# Nanobody replacements against an HPt domain-containing protein

Target, an HPt domain-containing protein from Chloroflexota: MNETFGNPPGAPGPFALISKDEALAQMDNDETLLREIINIFLEHSVSYLDNLRHAIMEGDSDEVYRTAHTLKGAVGNFPATAAFEAALKLEMMGRAGDMTNAKAAYLELEALINRLKPALKNLFNGE

Starting nanobody, numbered sequentially along the chain: QVQLAESGGGLVQAGGSLRLSCAASGRTSRILGYGWFRQAPGKERDFVAGIRTFGGRIYYADSVKGRFTITRDNYKNTLYLQMDSLKPEDTAVYYCKGRVLDLEDFTIEEVWGQGTLVTVSS

Co-folded model of the target and the binder:
């Protein structure tokens, strides 16, 4: 039995990419609204990542800025803090036109979103 | 950007009926719900009826329950308000309101139509 001392109150645990309580509170406890936002994000997330990857390959810093801005806004609704920070990093690279580290930042964001998607799908499981 | 256009207002005698329409256009946003509000002269806008796009849950103000019916047509992207048993107190400018998600930044916004006047004479 693992009885290790846990995180401070409100800190994400080792499996938490999102906090259900924080997500609901941000939506004024409107569960239907949260479910709708999640479904719309899941519907578009592959397209957003593909657009971002293509923009990085083409050196299109304006499109990197716009697409990262969209992803940042989307994941901020949950809120998914790690994915938000990764999207913010790419957004700033695109805004500045400094694409030196954009591929590495994209791979980090992509990995976080790929983990986030099943966490979102399962947020209301067993309810 | 979603744009909302109301139609179907007019003059009707008490006890009569009208059907309002709200046509939604634009494709850069997702409509989360629609509603009807009304504003009588010198008064605040009051909620009348609303519907969520997903799940279809319908809400009515107590003052219109049993008299008004909200429906929508997904093919025409249009919201309707059937108003029966109209009373002079229903006289107002009726506004369509959409609650929309902007797909470019995932912000939730409210969009209003320009309104359509309903006058119920005694």
């Amino acid at each position: 039995m693992n009885e290790t001392f846990g995180n401070p109150p409100g800190a994400p645990g080792p499996f938490a990419l999102i906090s259900k309580d924080e997500a609901l509170a941000q939506m004024d406890n409107d569960e239907t609204l949260l479910r709708e936002i999640i479904n719309i994000f899941l519907e578009h997330s592959v397209s957003y990542l593909d657009n971002l990857r293509h923009a990085i390959m083409e050196g299109d810093s304006d499109e990197v800025y716009r697409t990262a801005h969209t992803l940042k806004g989307a994941v901020g609704n949950f809120p998914a803090t790690a994915a938000f920070e990764a999207a913010l990093k790419l957004e700033m690279m695109g805004r500045a036109g400094d694409m030196t580290n954009a591929k590495a930042a994209y791979l980090e964001l992509e990995a976080l979103i790929n983990r986030l998607k099943p966490a979102l799908k399962n947020l209301f499981n067993g309810e | 950007q979603v744009q909302l256009a109301e139609s179907g207002g007019g003059l009707v005698q008490a006890g009569g009926s009208l059907r309002l329409s709200c046509a939604a256009s634009g494709r850069t946003s997702r409509i989360l719900g629609y509603g009807w509000f009304r504003q009588a002269p010198g008064k605040e806008r009051d909620f009348v009826a609303g519907i969520r796009t997903f799940g279809g849950r319908i809400y009515y103000a107590d003052s219109v329950k049993g008299r008004f019916t909200i429906t929508r047509d997904n093919y025409k992207n249009t919201l309707y308000l059937q108003m029966d048993s109209l009373k002079p107190e229903d006289t107002a400018v009726y506004y369509c309101k959409g609650r929309v998600l902007d797909l470019e930044d995932f912000t939730i916004e409210e969009v209003w139509g320009q309104g359509t006047l309903v006058t119920v004479s005694s």

All structures and binding outcomes here were computed, not measured.

## CDR2 and CDR3 along the target helices

R99S with L103I made predicted binding much weaker than in the starting nanobody, the first template. Binder Leu103 had rested against target His44, with a backbone hydrogen bond to Tyr48, while binder Arg99 only grazed target Asp30 and Leu33. The mutant could not be placed reliably, and neither replacement could be singled out.

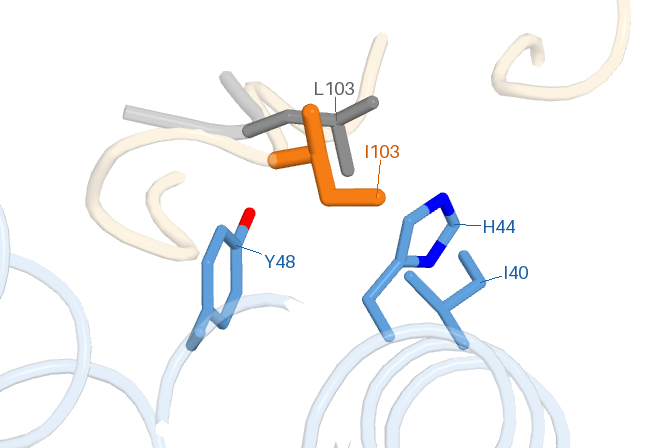
L103I beside target Ile40, His44 and Tyr48, with the old side chain gray, the new one orange and target residues blue. The close-ups each come from a single predicted structure, whose polar contacts are dashed; the text follows the consensus of the predictions, so the two can differ.

When edited by E104S and F106L, the binder was predicted to bind far less strongly. Binder Glu104 had made a backbone hydrogen bond to target Thr70, and Phe106 had filled a largely hydrophobic site including target Ile37, Ile40, Phe41, Tyr48 and Ala74. No dependable complex emerged, possibly because leucine was too small for that site.

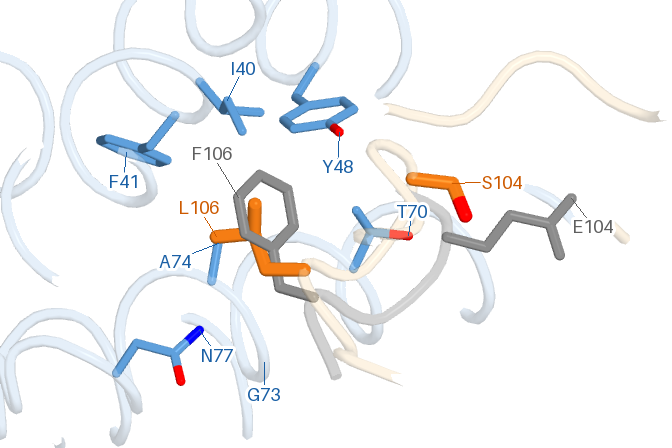
F106L and E104S, overlaid on the template's pose, near target Phe41, Tyr48 and Thr70.

R52Y with F54L appeared beneficial to predicted binding, and this mutant became the template. Binder Tyr52 replaced arginine's salt bridge to target Asp30 with a hydrogen bond and close packing, while keeping contact with Thr32. Binder Leu54 lay against target Arg35 as well as Glu36. Elsewhere, binder Leu32 gained target Leu33 and Ile108 gained Met27, while Leu103 lost its hold on target His44 and Tyr48. A closer fit around CDR2 may have outweighed that loss.

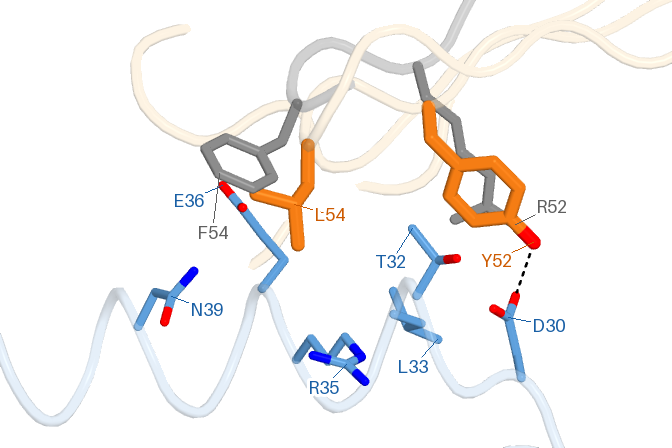
R52Y and F54L near target Asp30, Thr32, Arg35 and Glu36.

Modelled binding with I58T, E104D, D105N and F106W improved, and all four were carried forward. Binder Trp106 gave up phenylalanine's packing against target Ile37 and Thr70 but kept the rest of the site and added a hydrogen bond to Tyr48. Binder Asn105 hydrogen-bonded to target His69, which aspartate had simply leaned against. Binder Asp104 kept the backbone bond to target Thr70, and position 58 stayed off the interface. The new hydrogen bonds plausibly helped, although no replacement was tested alone.

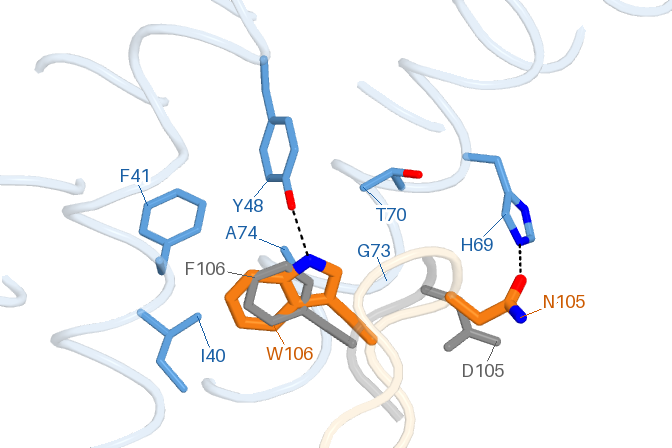
F106W and D105N near target Phe41, Tyr48, His69 and Ala74.

## The loop flanks and CDR1

With S29F and E110D in place, the binder was predicted to bind about the same, and the template was kept. Neither binder position touched the target consistently before or after, so the added aromatic ring found no partner.

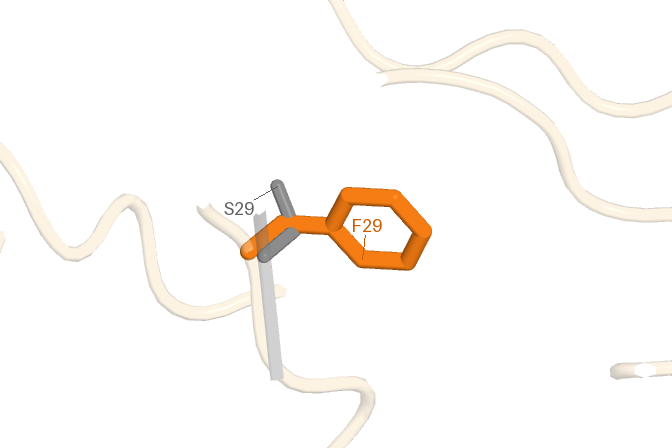
S29F, with no target residue near enough to draw.

R57T, R99M, D104N and I108E together made computed binding much weaker, leaving no reliable pose. Binder Ile108 had sat against target Met27 and Ile37, where a charged glutamate would probably be costly. However, the mutant also changed binder Asp104, whose backbone bonded to target Thr70, and both arginines at the interface's edge, so the cause remained open.

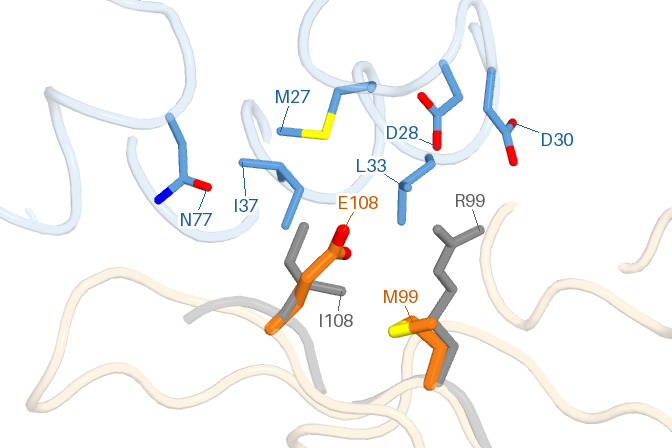
I108E and R99M, overlaid on the template's pose, near target Met27, Asp30, Leu33 and Ile37.

Edited by E109R and E110D, the binder was expected to bind about as strongly as the template, which was retained. Both positions stayed clear of the target, consistent with tolerance of the charge reversal. The hydrogen bond from binder Asn105 to target His69 disappeared without evident cost.

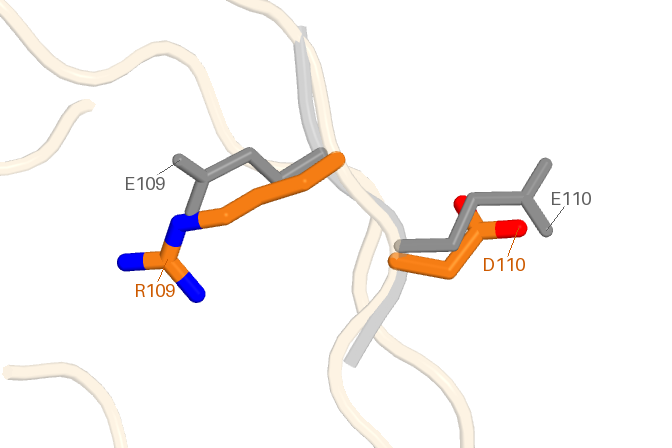
E109R and E110D, with no target residue within drawing range.

The combination of R30T, L32I, L54P and R99P appeared highly detrimental to predicted binding and yielded no trustworthy complex. Binder Arg30 had lain against target Ile40 and formed a salt bridge with Glu43. Binder Leu32 had covered target Leu33, Glu36 and Ile37, and Leu54 had met target Arg35 and Glu36. Threonine probably could not reach as far as arginine, and the prolines may have distorted their loops.

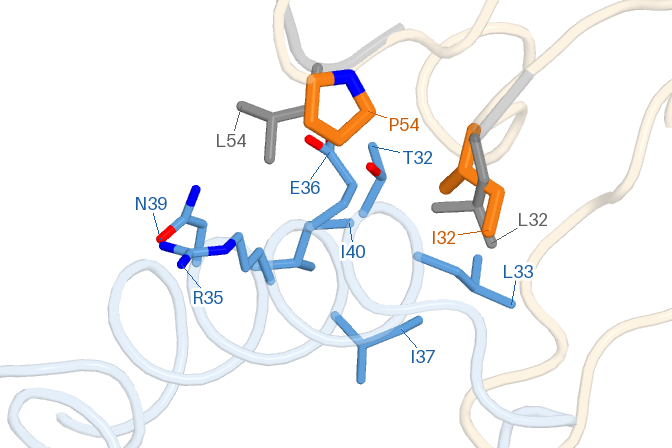
L32I and L54P, overlaid on the template's pose, near target Leu33, Arg35, Glu36 and Ile37.

Predicted binding with R30Y and R57Y held roughly steady, so the template stood. Binder Tyr30 kept contact with target Ile40, added His44 and exchanged the Glu43 salt bridge for a hydrogen bond, suggesting that positive charge was dispensable here. Binder position 57 still only brushed target Thr32, and binder Thr53 gained a backbone hydrogen bond to target Glu36.

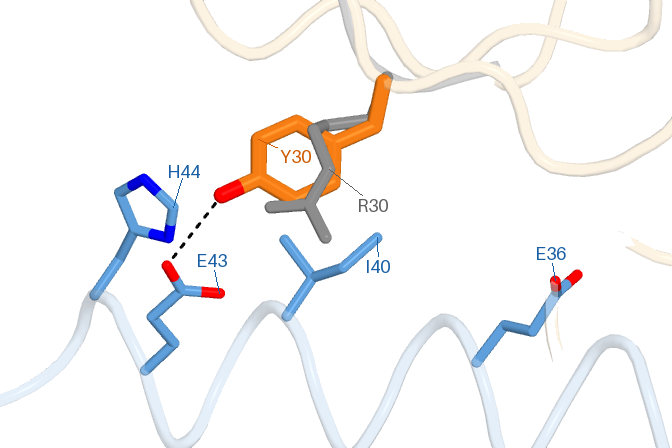
R30Y near target Ile40, Glu43 and His44.

## Binder position 52 and target Asp30

With Y52F and R99I, the binder was predicted to bind much worse, and its placement became uncertain. Phenylalanine lacked the hydroxyl that let binder Tyr52 hydrogen-bond to target Asp30. Yet every mutant replacing binder Arg99 had fared this badly, so that residue may have mattered more than its faint contacts implied, perhaps by supporting CDR3.

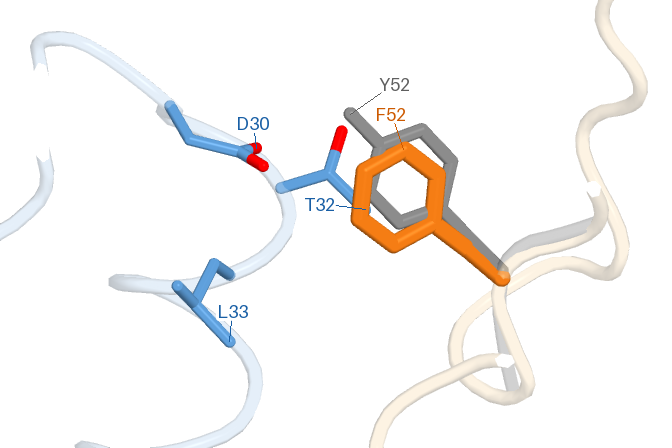
Y52F, overlaid on the template's pose, near target Asp30, Thr32 and Leu33.

Y52W with L101F made predicted binding far weaker, with no credible pose. Binder Tyr52 had fitted against target Asp30 and Thr32, and Leu101 against target Ile37 and Ile40. Both replacements added bulk, and either could have crowded its site.

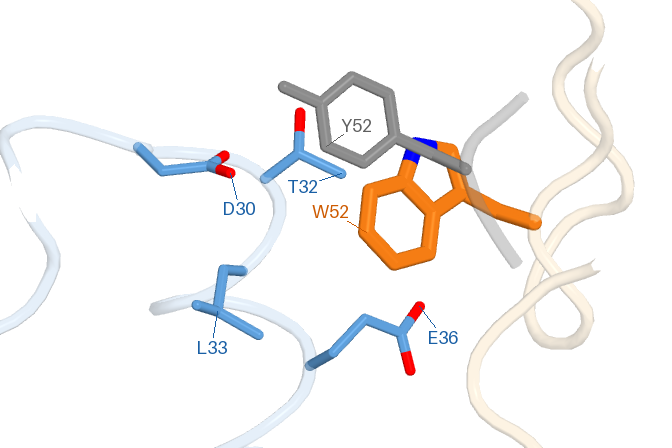
Y52W near target Asp30, Thr32, Leu33 and Glu36.

When edited by Y52R and N105T, the binder was modelled to bind less strongly, and neither replacement was kept. Binder Arg52 restored the salt bridge to target Asp30 but lacked tyrosine's packing against it. Binder Thr105 lost the hydrogen bond to target His69 and only skimmed His69 and Gly73. That bond had lapsed harmlessly before, which pointed tentatively to position 52.

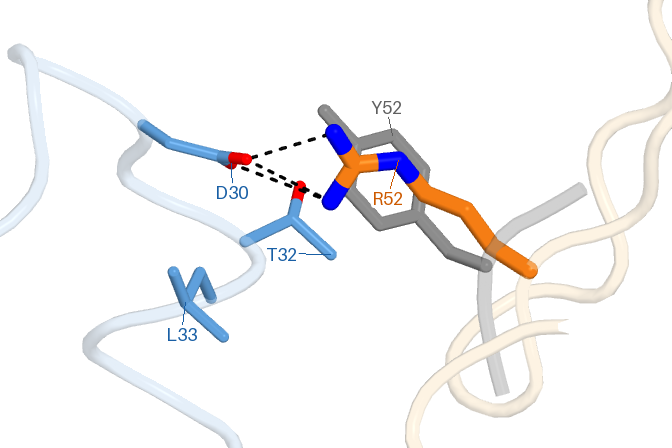
Y52R near target Asp30, Thr32 and Leu33.

## CDR3 side chains and the loop edges

D104Y with I108D appeared severely detrimental to computed binding, and no pose could be trusted. Binder Asp104 had bonded to target Thr70 through its backbone, which tyrosine could in principle still do. The likelier problem was another acidic side chain at binder position 108, facing the nonpolar target Met27 and Ile37.

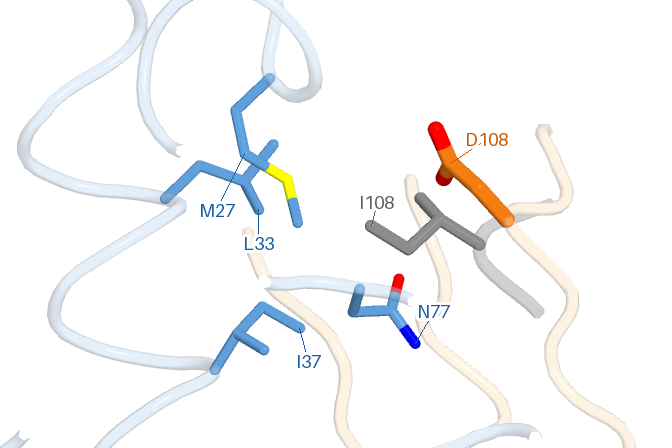
I108D, overlaid on the template's pose, near target Met27, Leu33 and Ile37.

Predicted binding with T28N and E110D improved, and this mutant became the template. Neither binder position engaged the target before or after, so the contacts did not explain the gain. E110D had featured in earlier neutral mutants, hinting at T28N without isolating it.

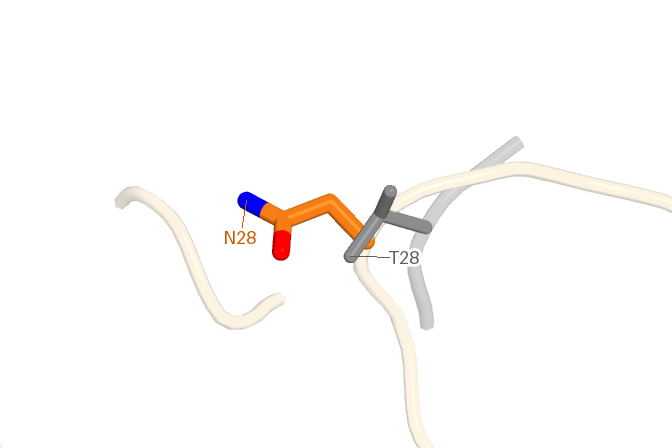
T28N, with no target residue close enough to show.

With T53N, L101V, L103S and D104W in place, the binder was expected to bind much worse. Binder Val101 lost target Ile40 and scarcely reached Ile37, while Ser103 retained only a trace of leucine's already loose contacts. Binder Arg30 traded its salt bridge with target Glu43 for packing and a hydrogen bond with His44. Binder Asn53 gained a hydrogen bond to target Glu36, and Trp104 added contacts with target Tyr65, Arg66 and His69. These peripheral gains apparently could not offset the losses, notably the thinner hydrophobic packing.

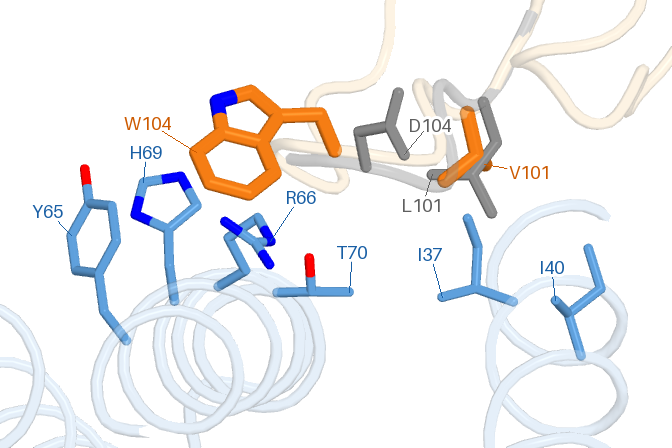
D104W and L101V near target Ile37, Ile40, Tyr65, Arg66 and His69.

T53I, L101F, N105Y and I108V together made predicted binding much weaker, without a dependable complex. The replacements altered the binder side chains facing target Glu36, Ile37, Ile40, His69 and Met27. Although none was isolated, the result fitted the idea that binder position 101 needed a side chain of leucine's size.

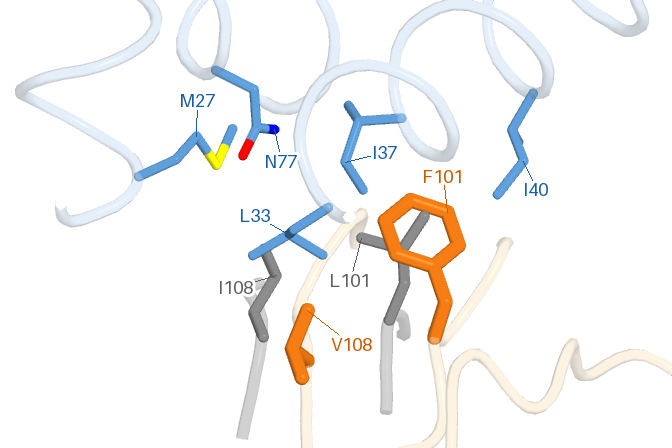
L101F and I108V near target Met27, Leu33, Ile37 and Ile40.

## The resulting interface

The best design carried T28N, R52Y, F54L, I58T, E104D, D105N, F106W and E110D. It was predicted to bind far better than the starting nanobody, with a confidently modelled interface.

Its sequence: QVQLAESGGGLVQAGGSLRLSCAASGRNSRILGYGWFRQAPGKERDFVAGIYTLGGRTYYADSVKGRFTITRDNYKNTLYLQMDSLKPEDTAVYYCKGRVLDLDNWTIEDVWGQGTLVTVSS

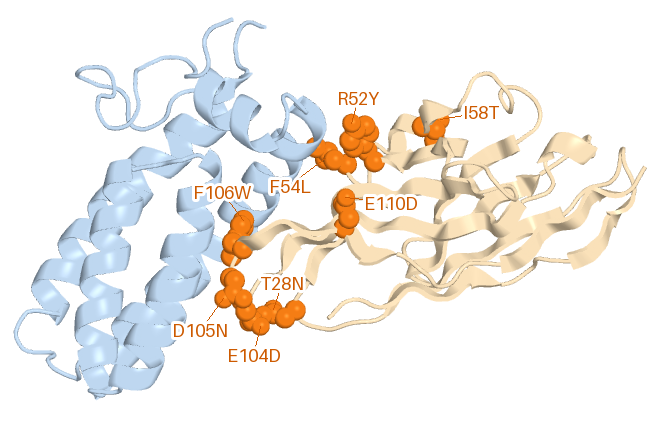
The final complex, with the target pale blue, the binder pale orange and side chains that differ from the start as orange spheres.

The predictions favored hydrophobic cover for the target helices: binder Leu32, Leu101 and Ile108 around target Met27, Leu33, Ile37 and Ile40, and a large aromatic, here Trp106, against target Phe41, Tyr48, Gly73 and Ala74. CDR3 backbone hydrogen bonds to target Thr70 and Asn77 accompanied this core. At the rim, they favored binder Tyr52 both packing against and hydrogen-bonding to target Asp30, with Leu54 alongside. Either arginine or tyrosine at binder position 30 suited target Ile40 and Glu43.

The predictions disfavored mutants with an acid at binder position 108, leucine at 106, a larger or smaller residue at 101, loop prolines or any replacement of Arg99. Because every mutant combined replacements, these individual preferences remained inferences.